Side-chain edits in a minibinder against a Dysgonomonas DUF4440 protein

A methionine in a loop, next to a phenylalanine, is the most distinctive residue of this site on a DUF4440 domain-containing protein from Dysgonomonas. All structures and binding outcomes described here are computational estimates, and none has been measured.

Target sequence (possibly one domain of the protein): MKQEIIQCEEKFLQAFRSSDLKTLEEIMHDKLIYNNAYGKLLNKEMDFEDFRSANPVIETVESLEQEIELFDDTAIVSTVVYLKGLFMNHEVEDKIRFLRVWKKFGESWKVIGAASVGIK

Starting binder, 90 residues: MKEKIKELIEEAKENFRNGKGTEGFEEVGEEYELDSLEFAMLGADFFRILLMNIDEYAELFIEKGAEDEEEVIKVLNEMFKEYVKEVKEQ

This is the structural model for those sequences.
Amino acid sequence: MKQEIIQCEEKFLQAFRSSDLKTLEEIMHDKLIYNNAYGKLLNKEMDFEDFRSANPVIETVESLEQEIELFDDTAIVSTVVYLKGLFMNHEVEDKIRFLRVWKKFGESWKVIGAASVGIK
Amino acid sequence: MKEKIKELIEEAKENFRNGKGTEGFEEVGEEYELDSLEFAMLGADFFRILLMNIDEYAELFIEKGAEDEEEVIKVLNEMFKEYVKEVKEQ
């Protein structure tokens, strides 16, 4: 079970690294609740629109820390991600702590909740 | 006039996505000490809210006397500053 979440997290990072929005859309639940780094509540559509509008070109995405707790068909992940790339054609280099809540629906896991906190 | 304002706002969003014509937004980012990722994402969020309510906002631009690209950009810069202020000062 924990290995499944490790694989889900790797799939998430790889999709993000390659800007594979189709895979990200499949992984994220339609009822997603997301608290972003500046205190705004977003749903899935808002998050994807904001990400797309920032016009990202990802150079590096790397998980520096990962903690996973399993609760039957639910998992909570805390991870620190290093990000380098271009957003709106400007260089970005940052570390972000994410909390992600995964829930298993049938045979697949989906992200149902998330929050991000900047780390400086 | 309303339709022209909407087109100018949409053009401004596309320019923002490409890092063009963003000097006024960048001044706000410096004033509130936004890092590059925060600036990009707050700008994206700002335009999403604006375009999701475009009819109402186009009327507001007209009320502020915006008639051409330069005046629309000026209003956009003012609105972005108020948006960032609200986010950072809450």

In the starting model, the binder's F16, T22, F39 and A40 gather around that methionine, target M88. Binder helix 3 supplies much of the interface, from L37 near target V92 to R48 near target D50. Each variant is made from, and compared with, the best design so far, called the baseline. Edits always refer to the binder.

1. The L42Y, Y83L variant is predicted to bind far more weakly than the baseline. Binder L42 in helix 3 originally rests against target Y38, while binder Y83 in helix 4 only grazes target K40. The variant cannot be placed reliably on the target, so its new contacts are unknown. A tyrosine may be too bulky beside target Y38, but either edit could be responsible, and neither is kept.

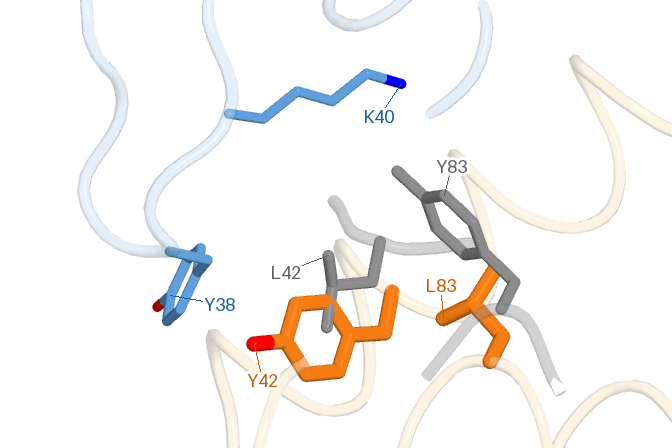
L42Y and Y83L near target Y38 and K40, with old side chains in gray, new ones in orange and target residues in blue. Each close-up shows one of several predicted models, with close polar atoms joined by dashes; some don't hold up in repeat predictions, and the text doesn't count them.

2. If D45Y and R48L are applied, binding is expected to fall sharply. In the baseline, both residues lie in helix 3 near target D50: D45 brings a like charge close to it, whereas R48 forms a salt bridge with it and also lies against target M46 and E49. No dependable complex emerges for the variant. Losing the arginine's positive charge and adding a large ring may outweigh any relief of repulsion. Both edits are dropped.

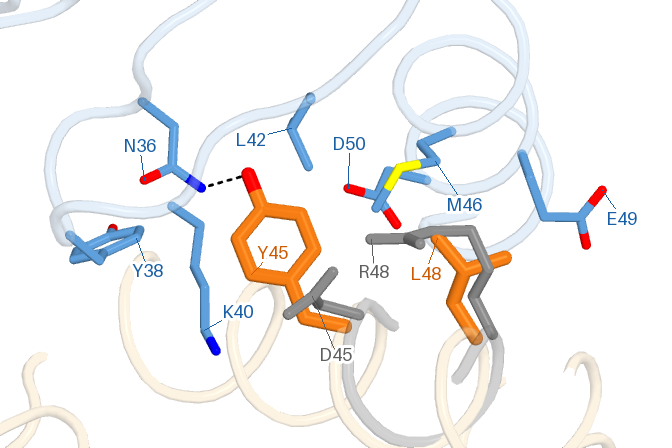
D45Y and R48L with target Y38, K40, M46, E49 and D50.

3. The model suggests that E26A with L37I leaves affinity much lower than before. Binder E26 in helix 2 has only a marginal contact with target H90, but L37 in helix 3 nestles among target L83, F87, V92, D94 and I96. The variant's placement is uncertain. Isoleucine branches closer to the backbone than leucine and may fit this largely hydrophobic patch poorly, although that edit is not tested alone. The baseline stands.

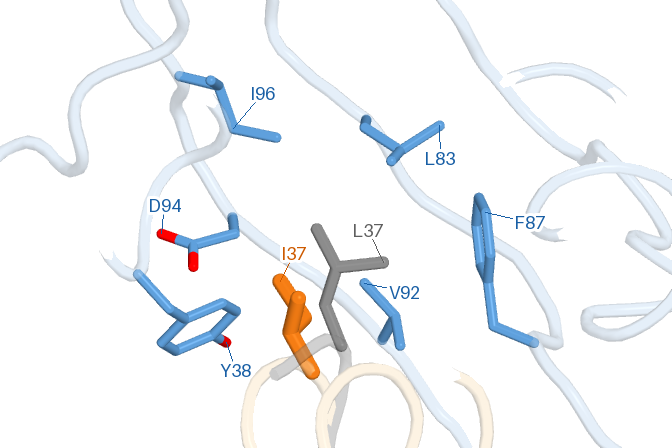
L37I among target L83, F87, V92, D94 and I96.

4. It would seem that A40Y with R48T leaves predicted affinity far lower. Binder A40 in helix 3 sits against target M88, where a tyrosine may find too little room, and threonine cannot reproduce the salt bridge from binder R48 to target D50. Either could explain why no reliable binding arrangement is found. Neither edit is retained.

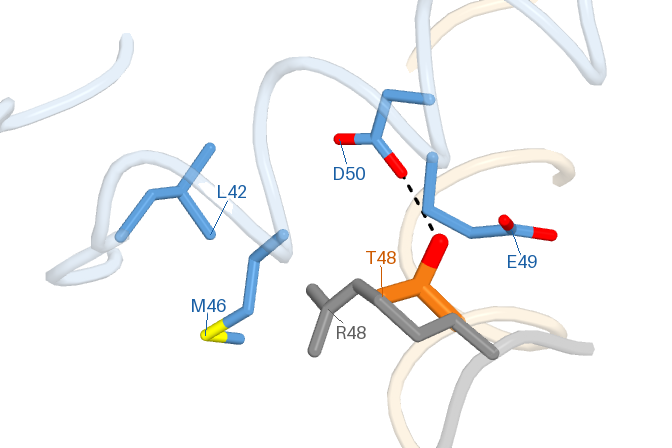
R48T beside target L42, M46, E49 and D50.

5. Against the baseline, the L42Q, D45K variant is computed to bind much more weakly. Glutamine puts a polar group where binder L42 meets the ring of target Y38. Lysine at binder position 45 might complement target D50, but could also be repelled by target K40. With no trustworthy complex to inspect, these effects cannot be separated, and the baseline is unchanged.

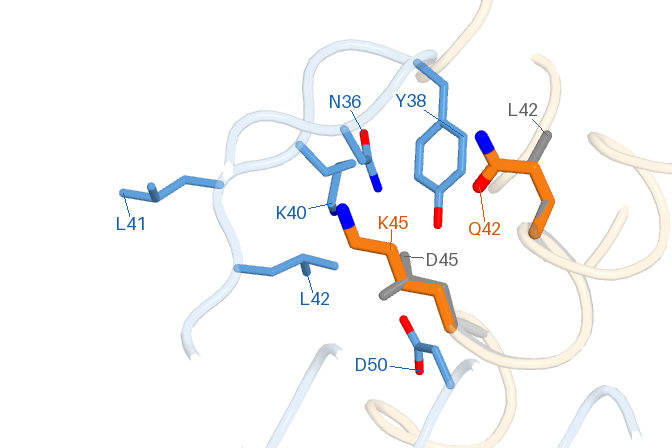
L42Q and D45K laid onto the baseline pose, near target Y38, K40 and D50.

6. With D35R applied, binding is predicted to go up. In the loop just before helix 3, binder D35 forms a salt bridge with target K120 but lies close to the like charge of target D94. The arginine instead pairs with D94, extends along target G118 and I119, and hydrogen-bonds to the I119 backbone. Its charge and reach probably both suit this corner of the site.

The binder also shifts. In helix 1, K13 and R17 give up polar contacts with target E49, R52 and S53, while K13 meets target M88 and F16 gains side-chain contact and a backbone hydrogen bond with target H90. This variant becomes the baseline.

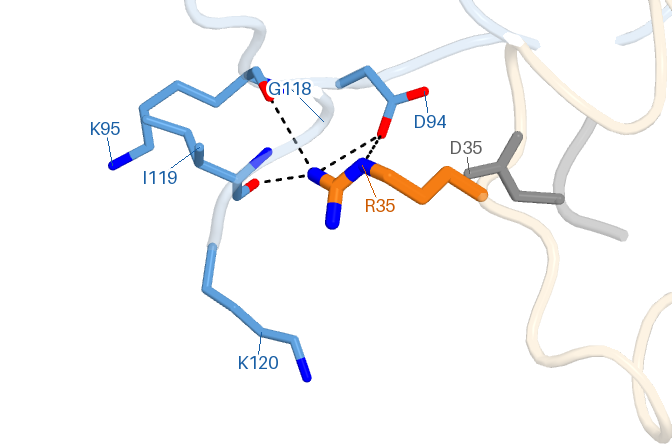
D35R with target D94, G118, I119 and K120.

7. Modelling suggests that L42P leaves affinity far lower than before. The edit replaces the leucine lying against target Y38, and the variant has no well-defined position on the target. Proline lacks the backbone NH needed for helical hydrogen bonding, so it may distort binder helix 3 as well as weaken that contact. L42 is kept.

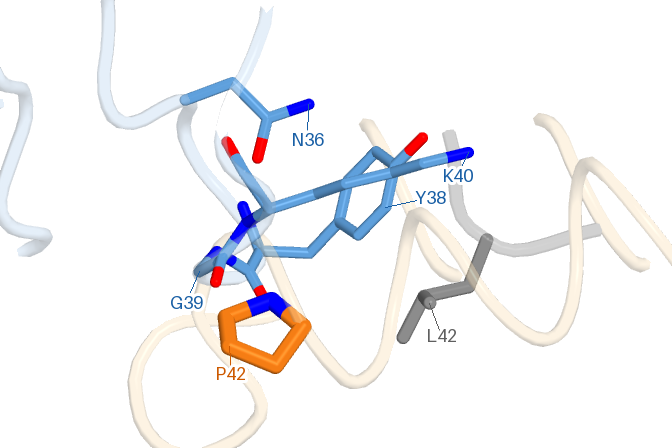
L42P laid onto the baseline pose, beside target Y38, G39 and K40.

8. R35V appears to leave predicted affinity lower. Valine touches target D94 and K120, but loses the arginine's salt bridge with D94, its contacts with target G118 and I119, and its hydrogen bond to the I119 backbone. Nearby, binder S36 gains contact with target V92 and a backbone hydrogen bond to D94, while binder L37 stops resting against D94. A short, nonpolar side chain apparently cannot replace the arginine's reach and polar contacts, and R35 stays.

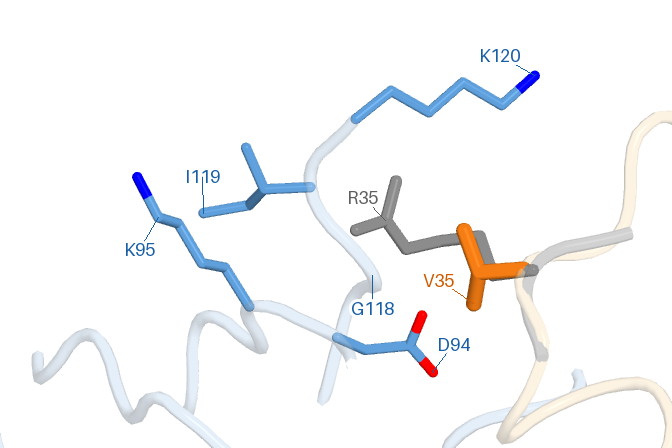
R35V with target D94, G118, I119 and K120.

9. The E38D, A40V variant is predicted to bind more tightly than the baseline. Both edits fall in helix 3. Binder residue 38 lies against target Y38 before and after shortening. Binder A40 touches only target F87 in the current pose, whereas V40 also reaches target M88 and H90, plausibly filling spare room beside the methionine. The pair is not separated, so valine cannot take sole credit.

Elsewhere, binder R17 gains a hydrogen bond to the backbone of target S53, and binder S36 gains contact with target V92 and a backbone hydrogen bond to D94. Binder K13 leaves target M88, and R35 loses its contact and salt bridge with target D94, suggesting that this charge pair is dispensable. Both edits are carried forward.

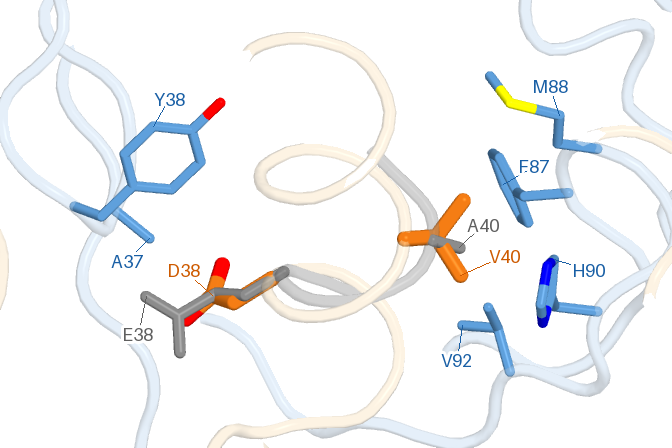
E38D and A40V with target Y38, F87, M88 and H90.

10. If V40A and D45S are introduced, binding is expected to drop steeply. Alanine keeps contact with target F87 but loses M88 and H90. In this baseline, binder D45 hydrogen-bonds to target Y38 and forms a salt bridge with target K40, though it remains near D50; serine only brushes these residues. Binder R35 regains its salt bridge with target D94 and K13 returns to M88, but the R17 and S36 hydrogen bonds gained in variant 9 disappear, as does contact between binder M41 and target Y38. Both smaller side chains probably cost useful contacts, and neither is adopted.

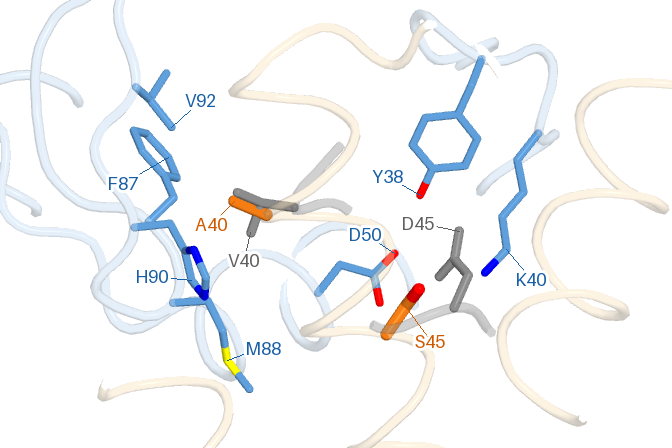
V40A and D45S with target Y38, K40, D50, F87, M88 and H90.

11. The model indicates that R35D leaves affinity much lower than before. The baseline arginine runs along target G118, I119 and K120 and hydrogen-bonds to the I119 backbone. With aspartate, the binder cannot be positioned reliably. Lost reach and renewed repulsion from target D94 are likely causes, although they do not explain why the starting design could be placed with the same aspartate. R35 is retained.

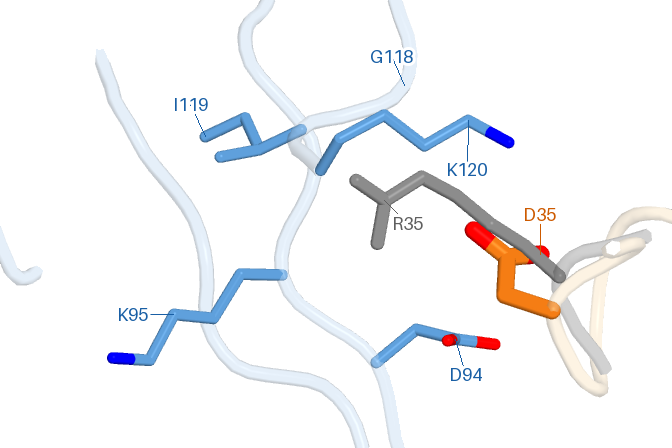
R35D near target D94, G118, I119 and K120.

12. It would seem that R35D with L37F also leaves predicted affinity far lower. Besides removing the arginine's contacts, this variant enlarges binder L37, which now lies against target F87 and V92 and makes a backbone hydrogen bond to D94. Again no credible complex results. Since R35D alone has this effect, the variant shows only that phenylalanine does not compensate. Both edits are discarded.

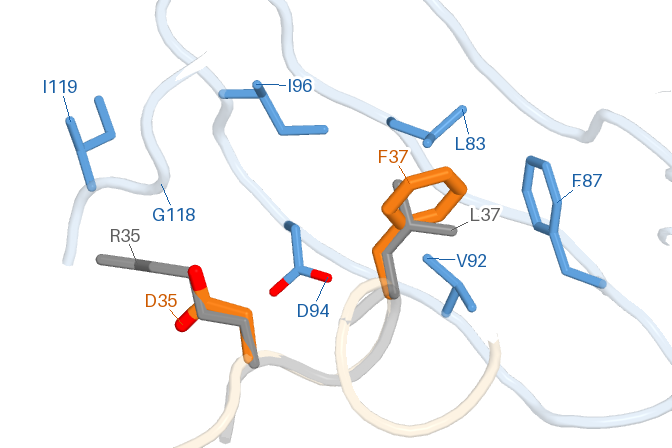
R35D and L37F with target F87, V92, D94, G118 and I119.

13. Relative to the baseline, the R35A, D45P variant is computed to bind far more weakly. Alanine is too short to follow the arginine to target I119. Proline removes the carboxylate that engages target Y38 and K40, and may bend binder helix 3. The resulting placement is too uncertain to tell which matters more, and the baseline stands.

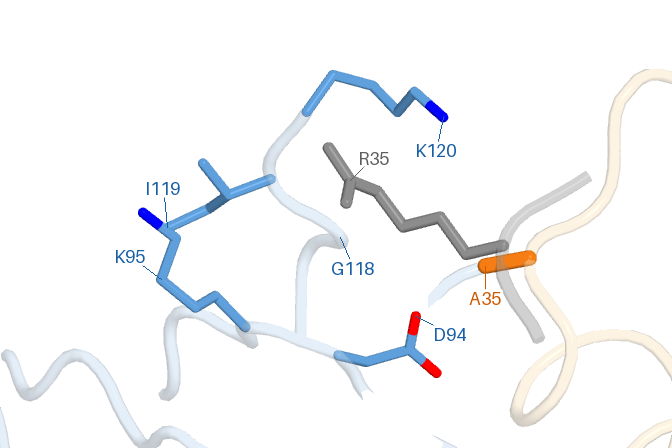
R35A near target D94, G118, I119 and K120.

14. When R17N and T22S are applied, binding is predicted to rise. In binder helix 1, N17 keeps the arginine's contact with target M88 and its backbone hydrogen bond to N89, but loses the hydrogen bond to the S53 backbone. Binder loop residue 22 only skims target H90 as either threonine or serine. The contacts do not explain the gain or assign it to one edit. Both enter the baseline.

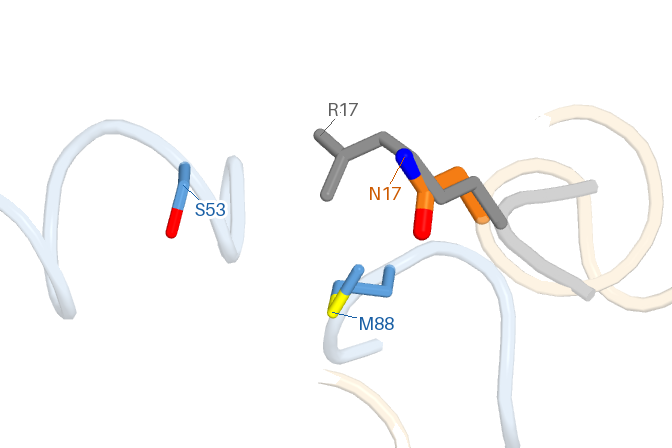
R17N beside target S53 and M88.

15. The prediction is that S36V leaves affinity much lower than before. Binder S36, at the start of helix 3, touches target V92 and hydrogen-bonds to the E93 backbone and to D94, the latter through both its backbone and its side chain. Valine keeps only the V92 contact, and binder L37 loses its own backbone hydrogen bond to D94. A renewed salt bridge from binder R35 to D94 and contact between binder M41 and target A54 do not make up the loss. A small hydroxyl side chain seems to suit this target strand, so S36 remains.

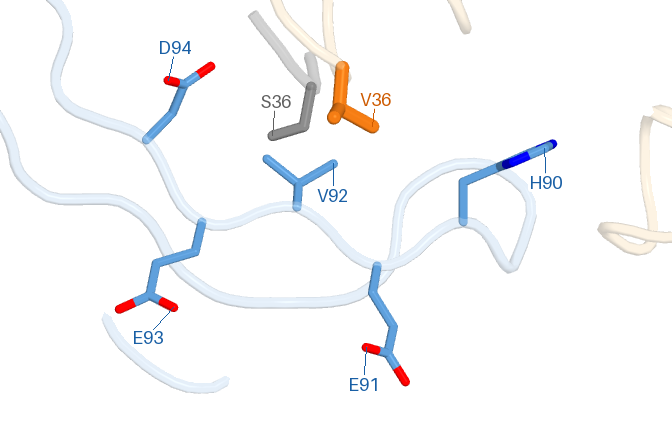
S36V beside target V92, E93 and D94.

16. F16A with G19S would seem to leave modelled affinity far lower. Binder F16 in helix 1 lies against target M88 and H90 and makes a backbone hydrogen bond to H90, while G19, in the following loop, lightly touches target M88, N89 and H90. The variant yields no reliable arrangement. Alanine removes a broad aromatic surface, and serine may restrict or crowd the loop. Neither edit is kept.

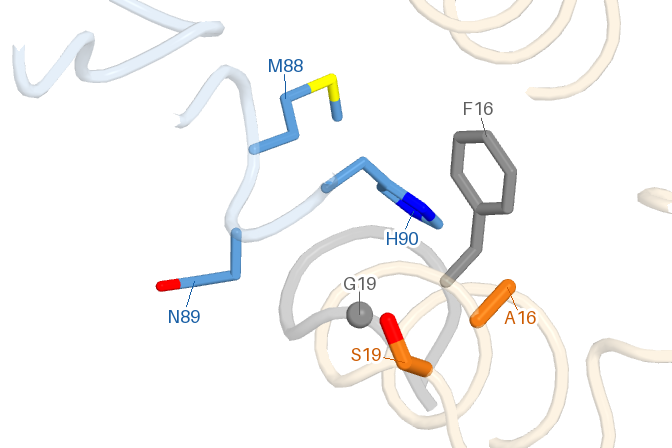
F16A and G19S laid onto the baseline pose, near target M88, N89 and H90.

17. The F16A, D38E variant is predicted to bind much more weakly than the baseline. It removes the ring next to target M88 and H90 and lengthens the binder side chain touching target Y38, and its position on the target is unresolved. Earlier designs form a modelled complex with glutamate at position 38, which makes F16A the likelier cause, though it is never isolated. Both edits are dropped.

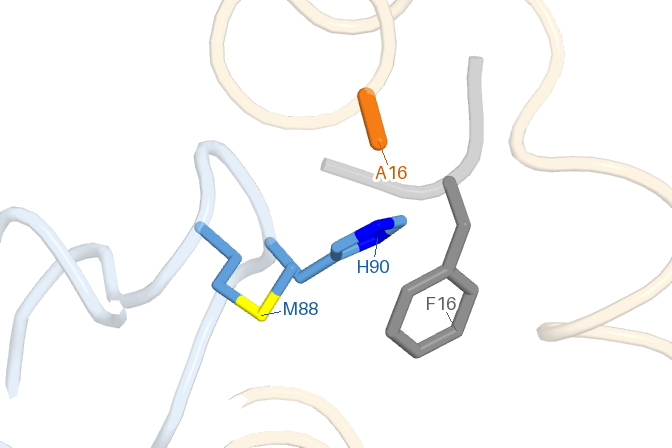
F16A beside target M88 and H90.

The best design overall is variant 14, which carries R17N, T22S, D35R, E38D and A40V. It is predicted to bind far better than the starting design, and its interface is modelled with confidence.

Final binder sequence: MKEKIKELIEEAKENFNNGKGSEGFEEVGEEYELRSLDFVMLGADFFRILLMNIDEYAELFIEKGAEDEEEVIKVLNEMFKEYVKEVKEQ

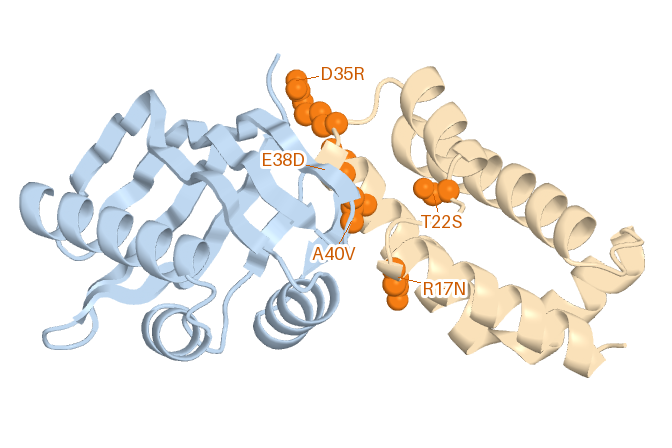
The whole final complex, with the target in pale blue, the binder in pale orange and side chains that differ from the start as orange spheres.

The predictions favor a binder that covers the target's F87, M88, H90 and V92 with well-fitted hydrophobic side chains: an aromatic ring at binder position 16, leucine at 37 and valine at 40. Asparagine at 17 also serves beside target M88. These preferences come from paired edits and are less certain than those at binder positions 35 and 36, where single edits favor a long arginine that reaches the target I119 backbone and a serine that hydrogen-bonds along target E93 and D94.

Around target Y38, K40 and D50, the favored design keeps helix 3 intact, with D38, M41 and L42 against the tyrosine, D45 paired with the lysine and R48 paired with the aspartate. The predictions argue against a short or acidic side chain at binder position 35, valine in place of the hydroxyl-bearing serine at 36, and proline within helix 3. More tentatively, they discourage removing the ring at 16, adding bulky rings at 40, 42 or 45, and giving up the charges at 45 and 48.